Client: How does a nanobody grip a site where greasy side chains lie among charged ones, across β-strands and flexible loops? The target is a bacterial lipocalin-like domain-containing protein.

Target sequence: MKKWFLVCLIFVTPLALADGHGDLGLEKRQPDAPMNVTSVVLGEDVTSVSAEGDMEGYGKVYVTYHLSYNAARTGGTVDGQGRGFTPDGYASGRFQGFWELVDGVVVMRNVVNITDNTMNLDVIKFNPLTRELVVQAYILK

Starting nanobody: QVQLQESGGGLVQAGGSLRLSCAASGSNIRRLIMGWYRQAPGKQREFVAISVGEMTLYAGSVKGRFTISRDNAKNTVYLQMNSLEPEDTAVYYCNVLPPADEYWGQGTQVTVSA

Predicted complex (target, then binder):
């Protein structure tokens, strides 16, 4: 596990140079999207979390995250699918990524390939104590 | 904290091939989302390829010509670039996603002559 939060002392590069160019053009696709967790299904090797909510540009979204455990059980892999529905159509996304437990919160980082040929990096924060789940979608293409 | 070192760039004639390498230290790439990006003079950095788990994704302009791959034993990510064109001339960077300034390497220059 990376211990980034306390000792991020970068002496060489000014912080101002990172925001416009260091982000790889990774701007947000949309505002943060709170989602309603509809189920948590426990398996021996995989926990599946399903959620639904509104995501700008994708309409009504249903998503399922399959979280597999690493040997230490403090993180692992994620795969899954999402579907968005609007009155005019629908789109599907398939994703893979990784999760870790950070201060009691499940943080997922998933690369999403969507049927409209867009691609996102999704950062998902799921708090299992409160059932809050928020999707932060960043543009990859 | 991960450190990345790109290599394998150079001068090549159009139609040629190069293989770029990105050696990682400080973290195991098996658990990371790895990407290749490029920046041509006067342009913004642009996405080239991403590898995560079993999934690979490519920018439309390089799809079918470039292949991203990993060697987990060597903790190294590769970009095989075939059928190179002058428009592929750029500095190529590998990075860990989500990107942050401290994850960028120095890059490796690829120059494709007509």
């Amino acid at each position: 596990m990376k211990k980034w939060f306390l000792v991020c002392l970068i002496f060489v590069t000014p912080l101002a140079l990172a925001d416009g160019h260091g982000d790889l053009g990774l701007e947000k696709r949309q505002p943060d999207a709170p989602m309603n967790v509809t189920s948590v299904v426990l398996g021996e090797d995989v926990t599946s979390v399903s959620a639904e909510g509104d995501m700008e540009g994708y309409g009504k979204v249903y998503v399922t995250y399959h979280l597999s455990y690493n040997a230490a059980r403090t993180g692992g892999t994620v795969d899954g699918q999402g579907r968005g529905f609007t009155p005019d159509g629908y789109a599907s996304g398939r994703f893979q990524g990784f999760w870790e437990l950070v201060d009691g919160v499940v943080v997922m980082r998933n690369v999403v390939n969507i049927t409209d040929n867009t691609m996102n990096l999704d950062v998902i924060k799921f708090n299992p104590l409160t059932r809050e789940l928020v999707v932060q979608a960043y543009i990859l293409k | 904290q991960v450190q990345l070192q790109e290599s394998g760039g150079g001068l090549v004639q159009a139609g040629g091939s190069l293989r770029l390498s990105c050696a990682a230290s400080g973290s195991n790439i098996r658990r990371l989302i790895m990407g290749w990006y490029r920046q041509a003079p006067g342009k913004q950095r642009e996405f080239v390829a991403i590898s995560v788990g079993e999934m690979t994704l490519y920018a439309g302009s390089v799809k079918g010509r470039f292949t991203i791959s990993r060697d987990n034993a060597k903790n190294t990510v590769y970009l095989q670039m075939n059928s190179l064109e002058p428009e592929d001339t750029a500095v190529y960077y590998c990075n860990v996603l989500p990107p942050a300034d401290e994850y960028w390497g120095q890059g490796t220059q690829v120059t494709v002559s007509a």

Consultant: It has to cover nonpolar surface without stranding polar groups. Every structure and binding outcome here comes from computation, with nothing measured. Numbering runs sequentially along each chain rather than following an antibody scheme.

Client: Each variant builds on the running best, initially the starting design. What about D to W at position 101, in CDR3?

Consultant: It underperforms in silico by a wide margin. D101 only grazes target G22; the tryptophan finds no stable partner, and binder P99 loses target L24. The bulky ring may unsettle the loop.

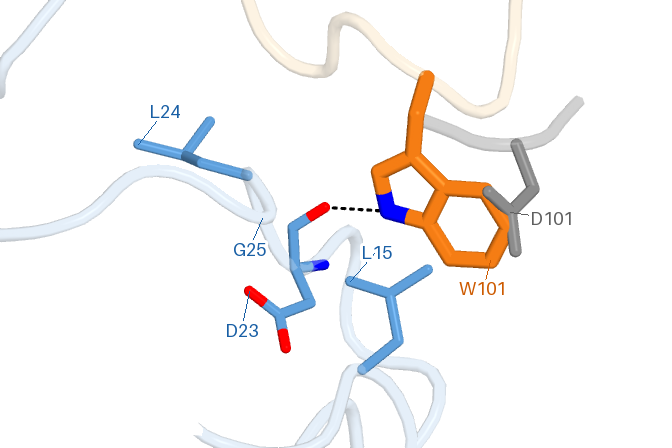
D to W at position 101 near target D23 and L24, old binder overlaid on the new pose, with the old side chain gray, the new orange and target residues blue. Only one of the repeated predictions is pictured each time, with dashes for its possible hydrogen bonds; the text counts only contacts that most of the models share.

Client: L to W at position 32, in CDR1?

Consultant: This is expected to be a stronger binder and becomes the running best. Both residues merely brush target F98, so any benefit is probably indirect. Binder L97 gains target L24 and R109 as P98 loses R109, and framework F47 trades target M119 and K141 for L140.

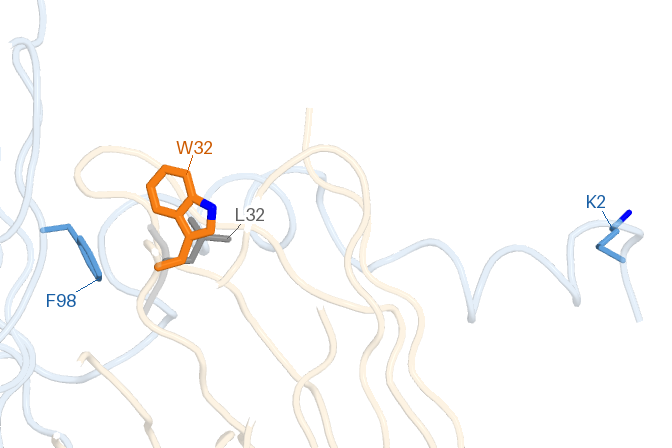
L to W at position 32, with target K2 and F98.

Client: V to I at position 52, in CDR2?

Consultant: A much weaker binder is predicted. Isoleucine keeps valine's contacts with target Q96, F98 and V111 and adds G97. However, binder E54 loses its backbone hydrogen bond to Q96, and M55 leaves target F95 and V111. The extra carbon may prop CDR2 away from the strand.

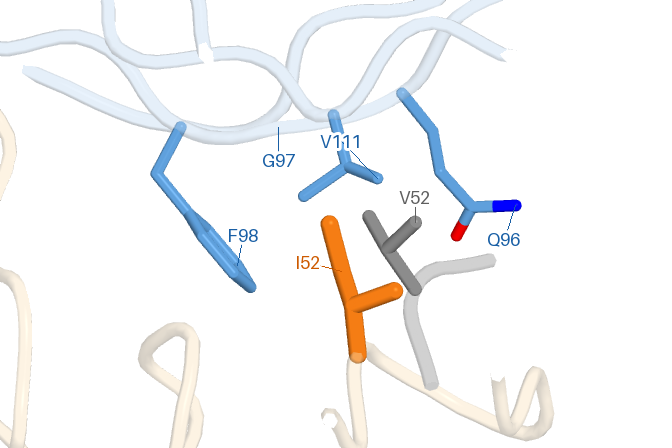
V to I at position 52, with target Q96, G97, F98 and V111.

Client: M to F at position 55?

Consultant: It underperforms in silico. Methionine lies against target F95, Q96 and V111; phenylalanine gives up V111 for R94, and binder P99 loses target V107. A flexible chain seems to fit here better than a rigid ring.

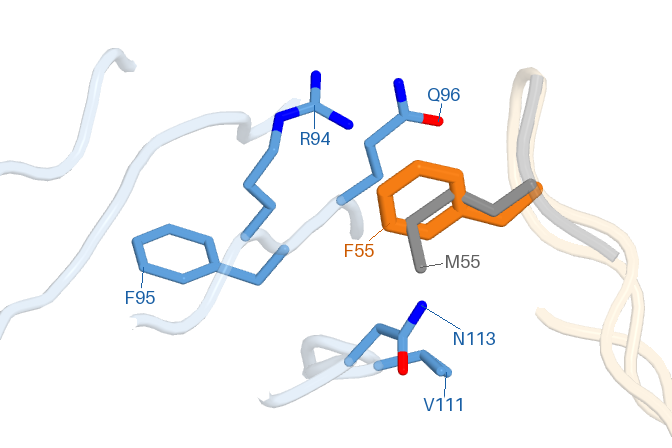
M to F at position 55, with target R94, F95, Q96 and V111.

Client: Together, I to M at position 50, L to F at position 57 and P to N at position 99?

Consultant: The variant is expected to bind far more weakly, and has no reliable placement. In the running best, I50 touches target V111 and L140, L57 covers V111, N113 and M119, and P99 rests on target F98, W99, E100 and V107. No edit can be singled out.

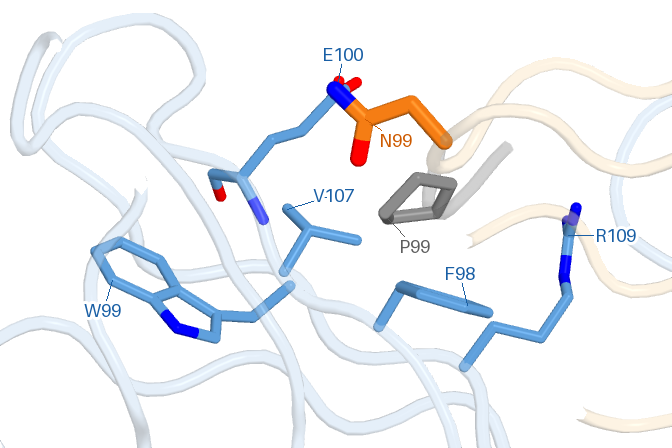
P to N at position 99, overlaid on the earlier pose, with target F98, W99, E100 and V107.

Client: G to L at position 53?

Consultant: Predicted binding is essentially unchanged, so glycine stays. It hardly reaches target Q96, whereas leucine meets T77, Q96 and F98. Binder M55 gains a backbone hydrogen bond to Q96, while P99 loses target V107. Added contact need not pay.

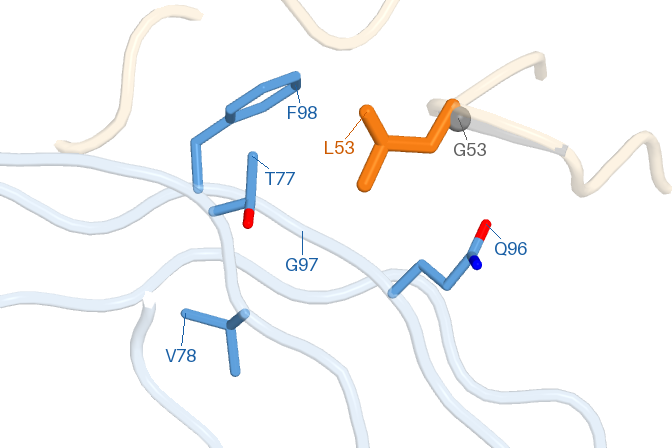
G to L at position 53, with target T77, Q96 and F98.

Client: R to Q at position 31?

Consultant: That is expected to be a weaker binder. Both side chains lean on target F98, so the contacts leave the drop unexplained.

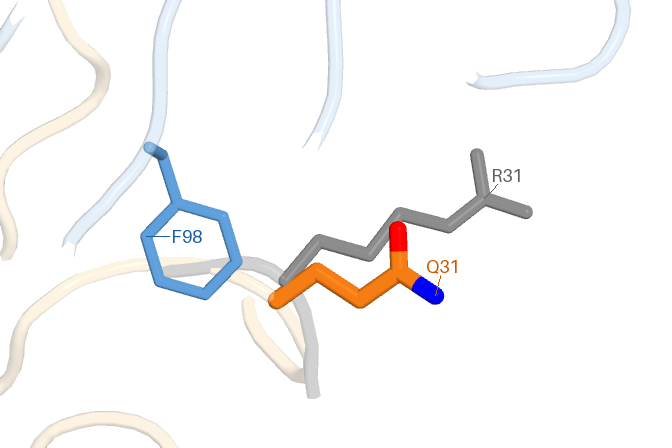
R to Q at position 31, with target F98.

Client: V to A at position 52?

Consultant: It outperforms in silico and is carried forward. Alanine lets go of target Q96 and F98, keeping V111, while binder M55 gains a backbone hydrogen bond to Q96. Given the isoleucine result, a smaller residue probably lets CDR2 settle against the strand.

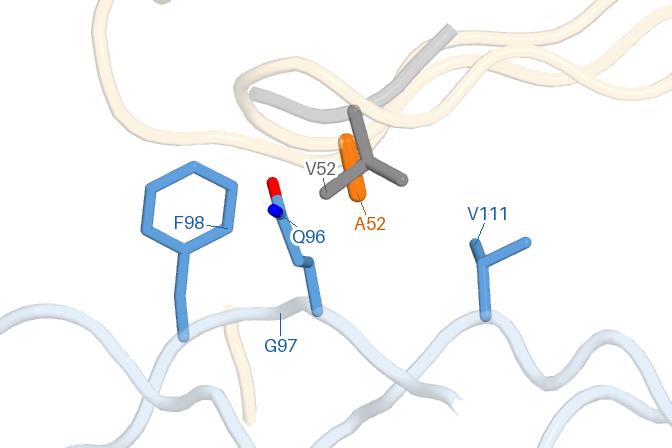
V to A at position 52, with target Q96, F98 and V111.

Client: R to M at position 31?

Consultant: The two tie in silico, and arginine stays. Methionine keeps target F98 and adds G76. Charge therefore looks dispensable; perhaps arginine and methionine both offer the ring more nonpolar surface than glutamine does.

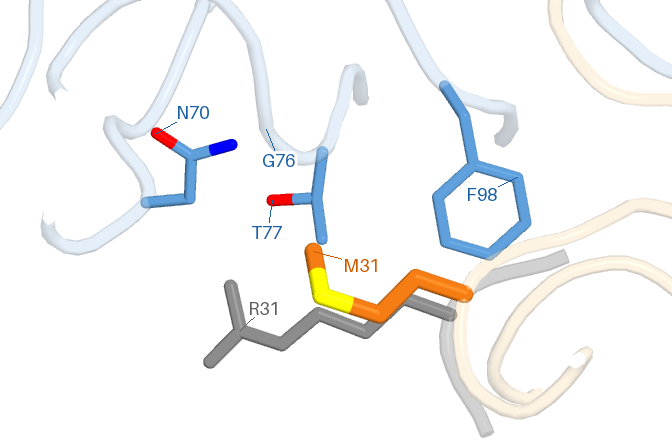
R to M at position 31, with target G76 and F98.

Client: I to L at position 33, L to W at position 57 and P to Y at position 99?

Consultant: This combination underperforms badly in silico, with no trustworthy docked structure. I33 ordinarily meets target F98, R109 and V111, while L57 and P99 sit on the same strands. Crowding by the new rings is plausible but unproven.

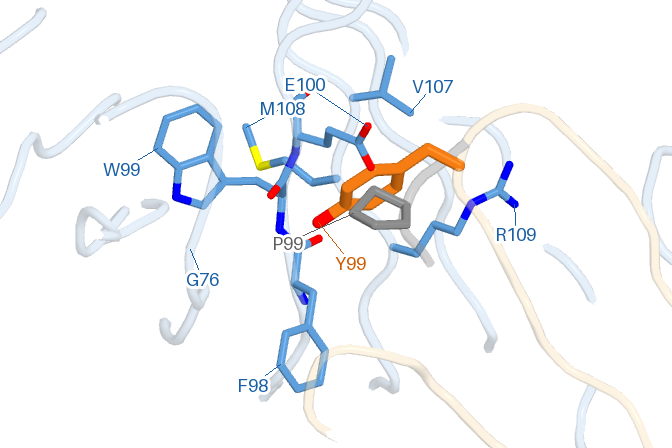
P to Y at position 99, with target F98, W99, E100 and V107.

Client: W to S at position 32, G to L at position 53 and P to S at position 98?

Consultant: A stronger binder is expected, and all three edits enter the running best. Position 32 still only skims target F98, which binder R31 now leaves. L53 fits against target T77, Q96 and F98, and binder S98 retains proline's backbone hydrogen bond to target R109. Leucine alone made no difference in an earlier background, so the credit stays with the group.

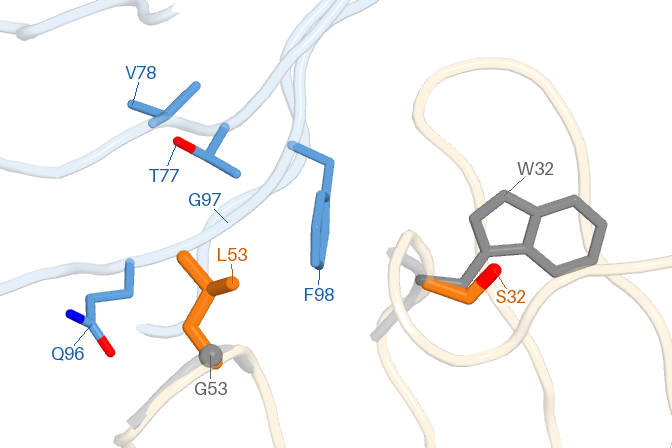
G to L at position 53 and W to S at position 32, with target T77, Q96 and F98.

Client: E to G at position 54, M to Q at position 55 and D to E at position 101?

Consultant: Predicted binding falls sharply, and the placement becomes uncertain. Before the edits, E54 and M55 make backbone hydrogen bonds to target Q96, as D101 does to target R109. Glycine could loosen CDR2, and glutamine could spoil methionine's packing from target R94 across to N113, but neither is isolated.

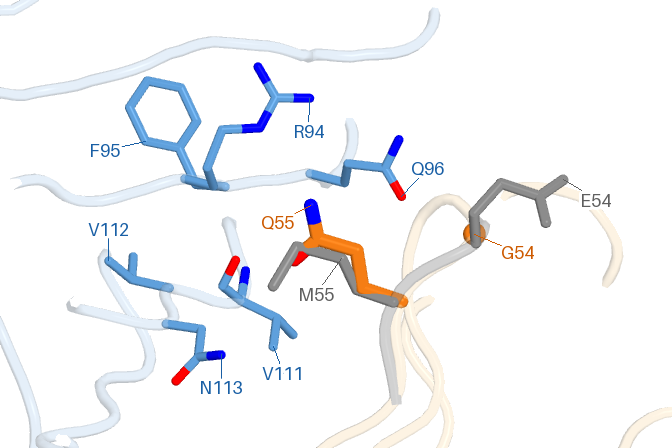
M to Q at position 55 and E to G at position 54, overlaid on the earlier pose, with target F95, Q96 and V111.

Client: I to V at position 33?

Consultant: It performs comparably in silico, so isoleucine remains. Valine holds target F98 but loses R109 and V111, and a backbone hydrogen bond to R109 passes from binder D101 to P99. Some trimming appears tolerable.

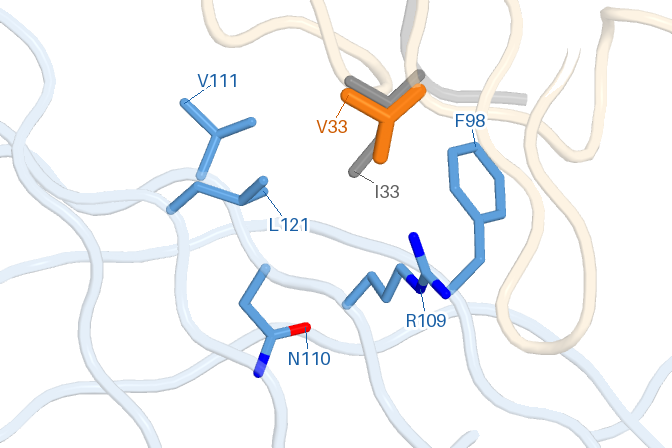
I to V at position 33, with target F98, R109 and V111.

Client: S to I at position 32?

Consultant: No real change is predicted, and serine is kept. Either residue scarcely touches target F98, so the added nonpolar surface has little to cover.

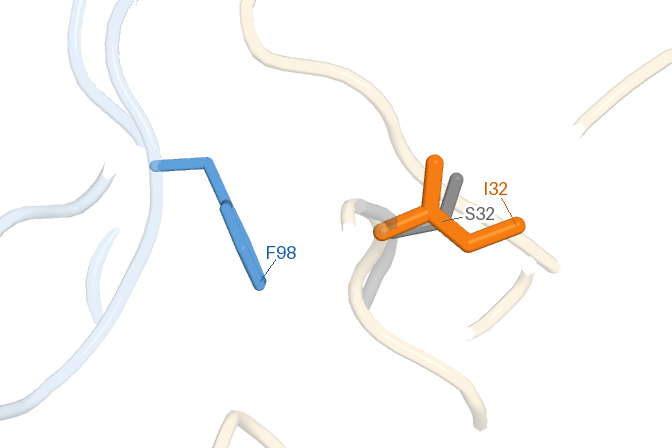
S to I at position 32, with target F98.

Client: L to M at position 53, L to I at position 57 and E to Y at position 102?

Consultant: This is expected to be a far weaker binder, and it shifts on the target. M53 adds target G97, and Y102 extends from target L24 to G22 and D23. Meanwhile, both position 57 and binder M55 lose target N113. That loss may matter, though the edits cannot be separated.

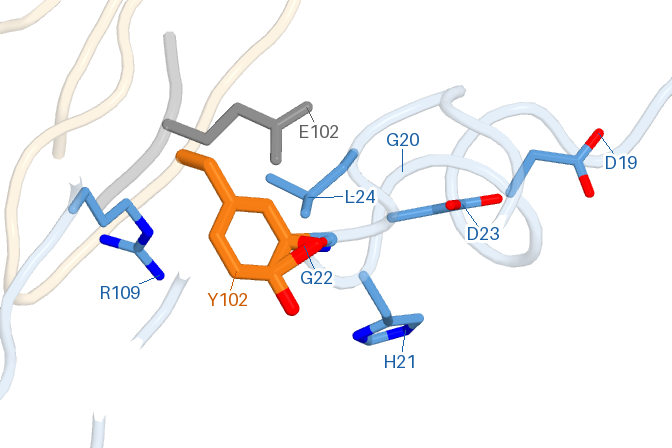
E to Y at position 102, with target G22, D23 and L24.

Client: S to N at position 98?

Consultant: It draws level in silico and is not adopted. The backbone hydrogen bond to target R109 persists, and binder P99 adds another. A main-chain bond plausibly cares little about this side chain.

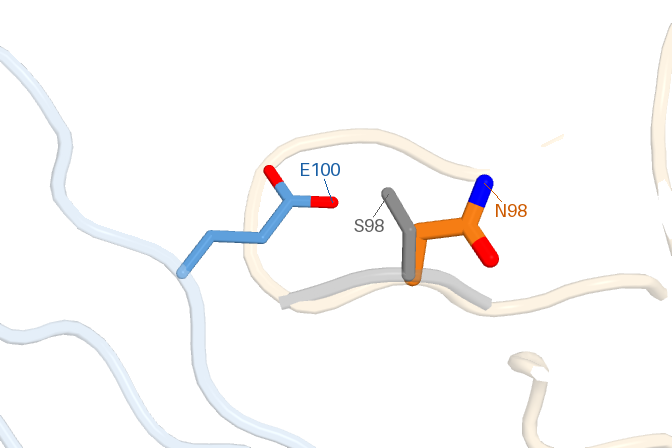
S to N at position 98, with target E100.

Client: P to H at position 99?

Consultant: Expected binding is about the same, so proline stays. Histidine abandons target F98, W99 and V107, but hydrogen-bonds to E100 and, through the backbone, to R109. Binder S98 and D101 lose their bonds to R109, while L97 and E102 gain contacts in the target's G22–D23 loop. The trades seem to cancel.

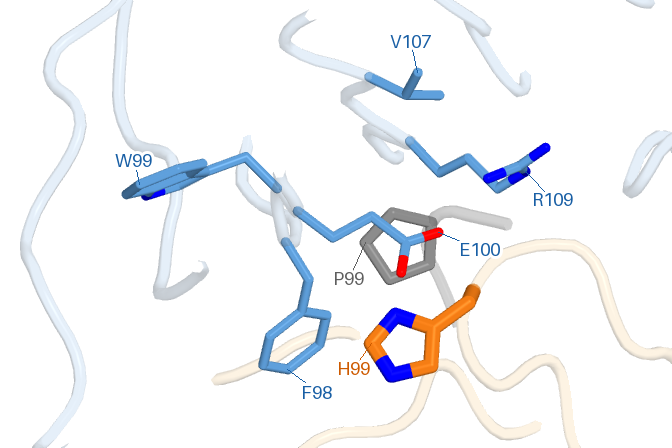
P to H at position 99, with target F98, E100 and R109.

Client: Which design is best overall?

Consultant: The one with L to S at position 32, V to A at position 52, G to L at position 53 and P to S at position 98. It far outperforms the start in silico, with a confidently modelled interface.

Final nanobody: QVQLQESGGGLVQAGGSLRLSCAASGSNIRRSIMGWYRQAPGKQREFVAISALEMTLYAGSVKGRFTISRDNAKNTVYLQMNSLEPEDTAVYYCNVLSPADEYWGQGTQVTVSA

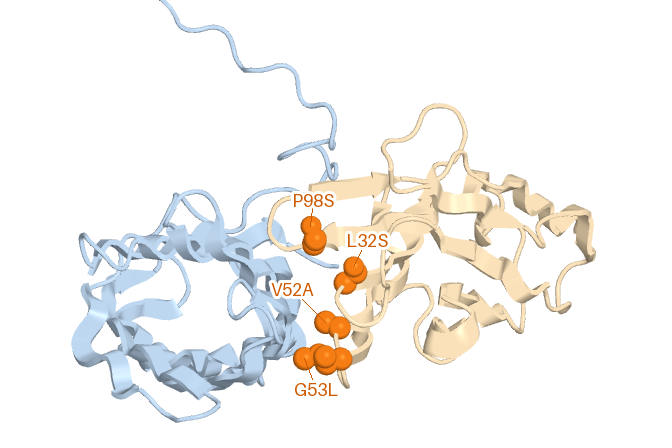
The final complex, target pale blue and binder pale orange, with side chains that differ from the start as orange spheres.

Client: So what does this target want from a binder?

Consultant: The predictions favor nonpolar packing around target F98 and V111, supported by backbone hydrogen bonds to Q96 and R109. Binder I33, I50, A52, L53, M55 and L57 supply the central packing, with a small residue preferred at 52 and flexible methionine at 55. Binder E54 and M55 bond to Q96, and S98 and D101 to R109. At the edges, binder F47 meets target L140 and K141, while L97, E102 and W104 cover target L24.

Positions 32, 33, 98 and 99 tolerate some variation. The predictions argue against isoleucine at 52, phenylalanine at 55, tryptophan at 101 and glutamine at 31. Replacing L57 also calls for caution: every variant doing so underperforms heavily in silico, though always alongside other edits.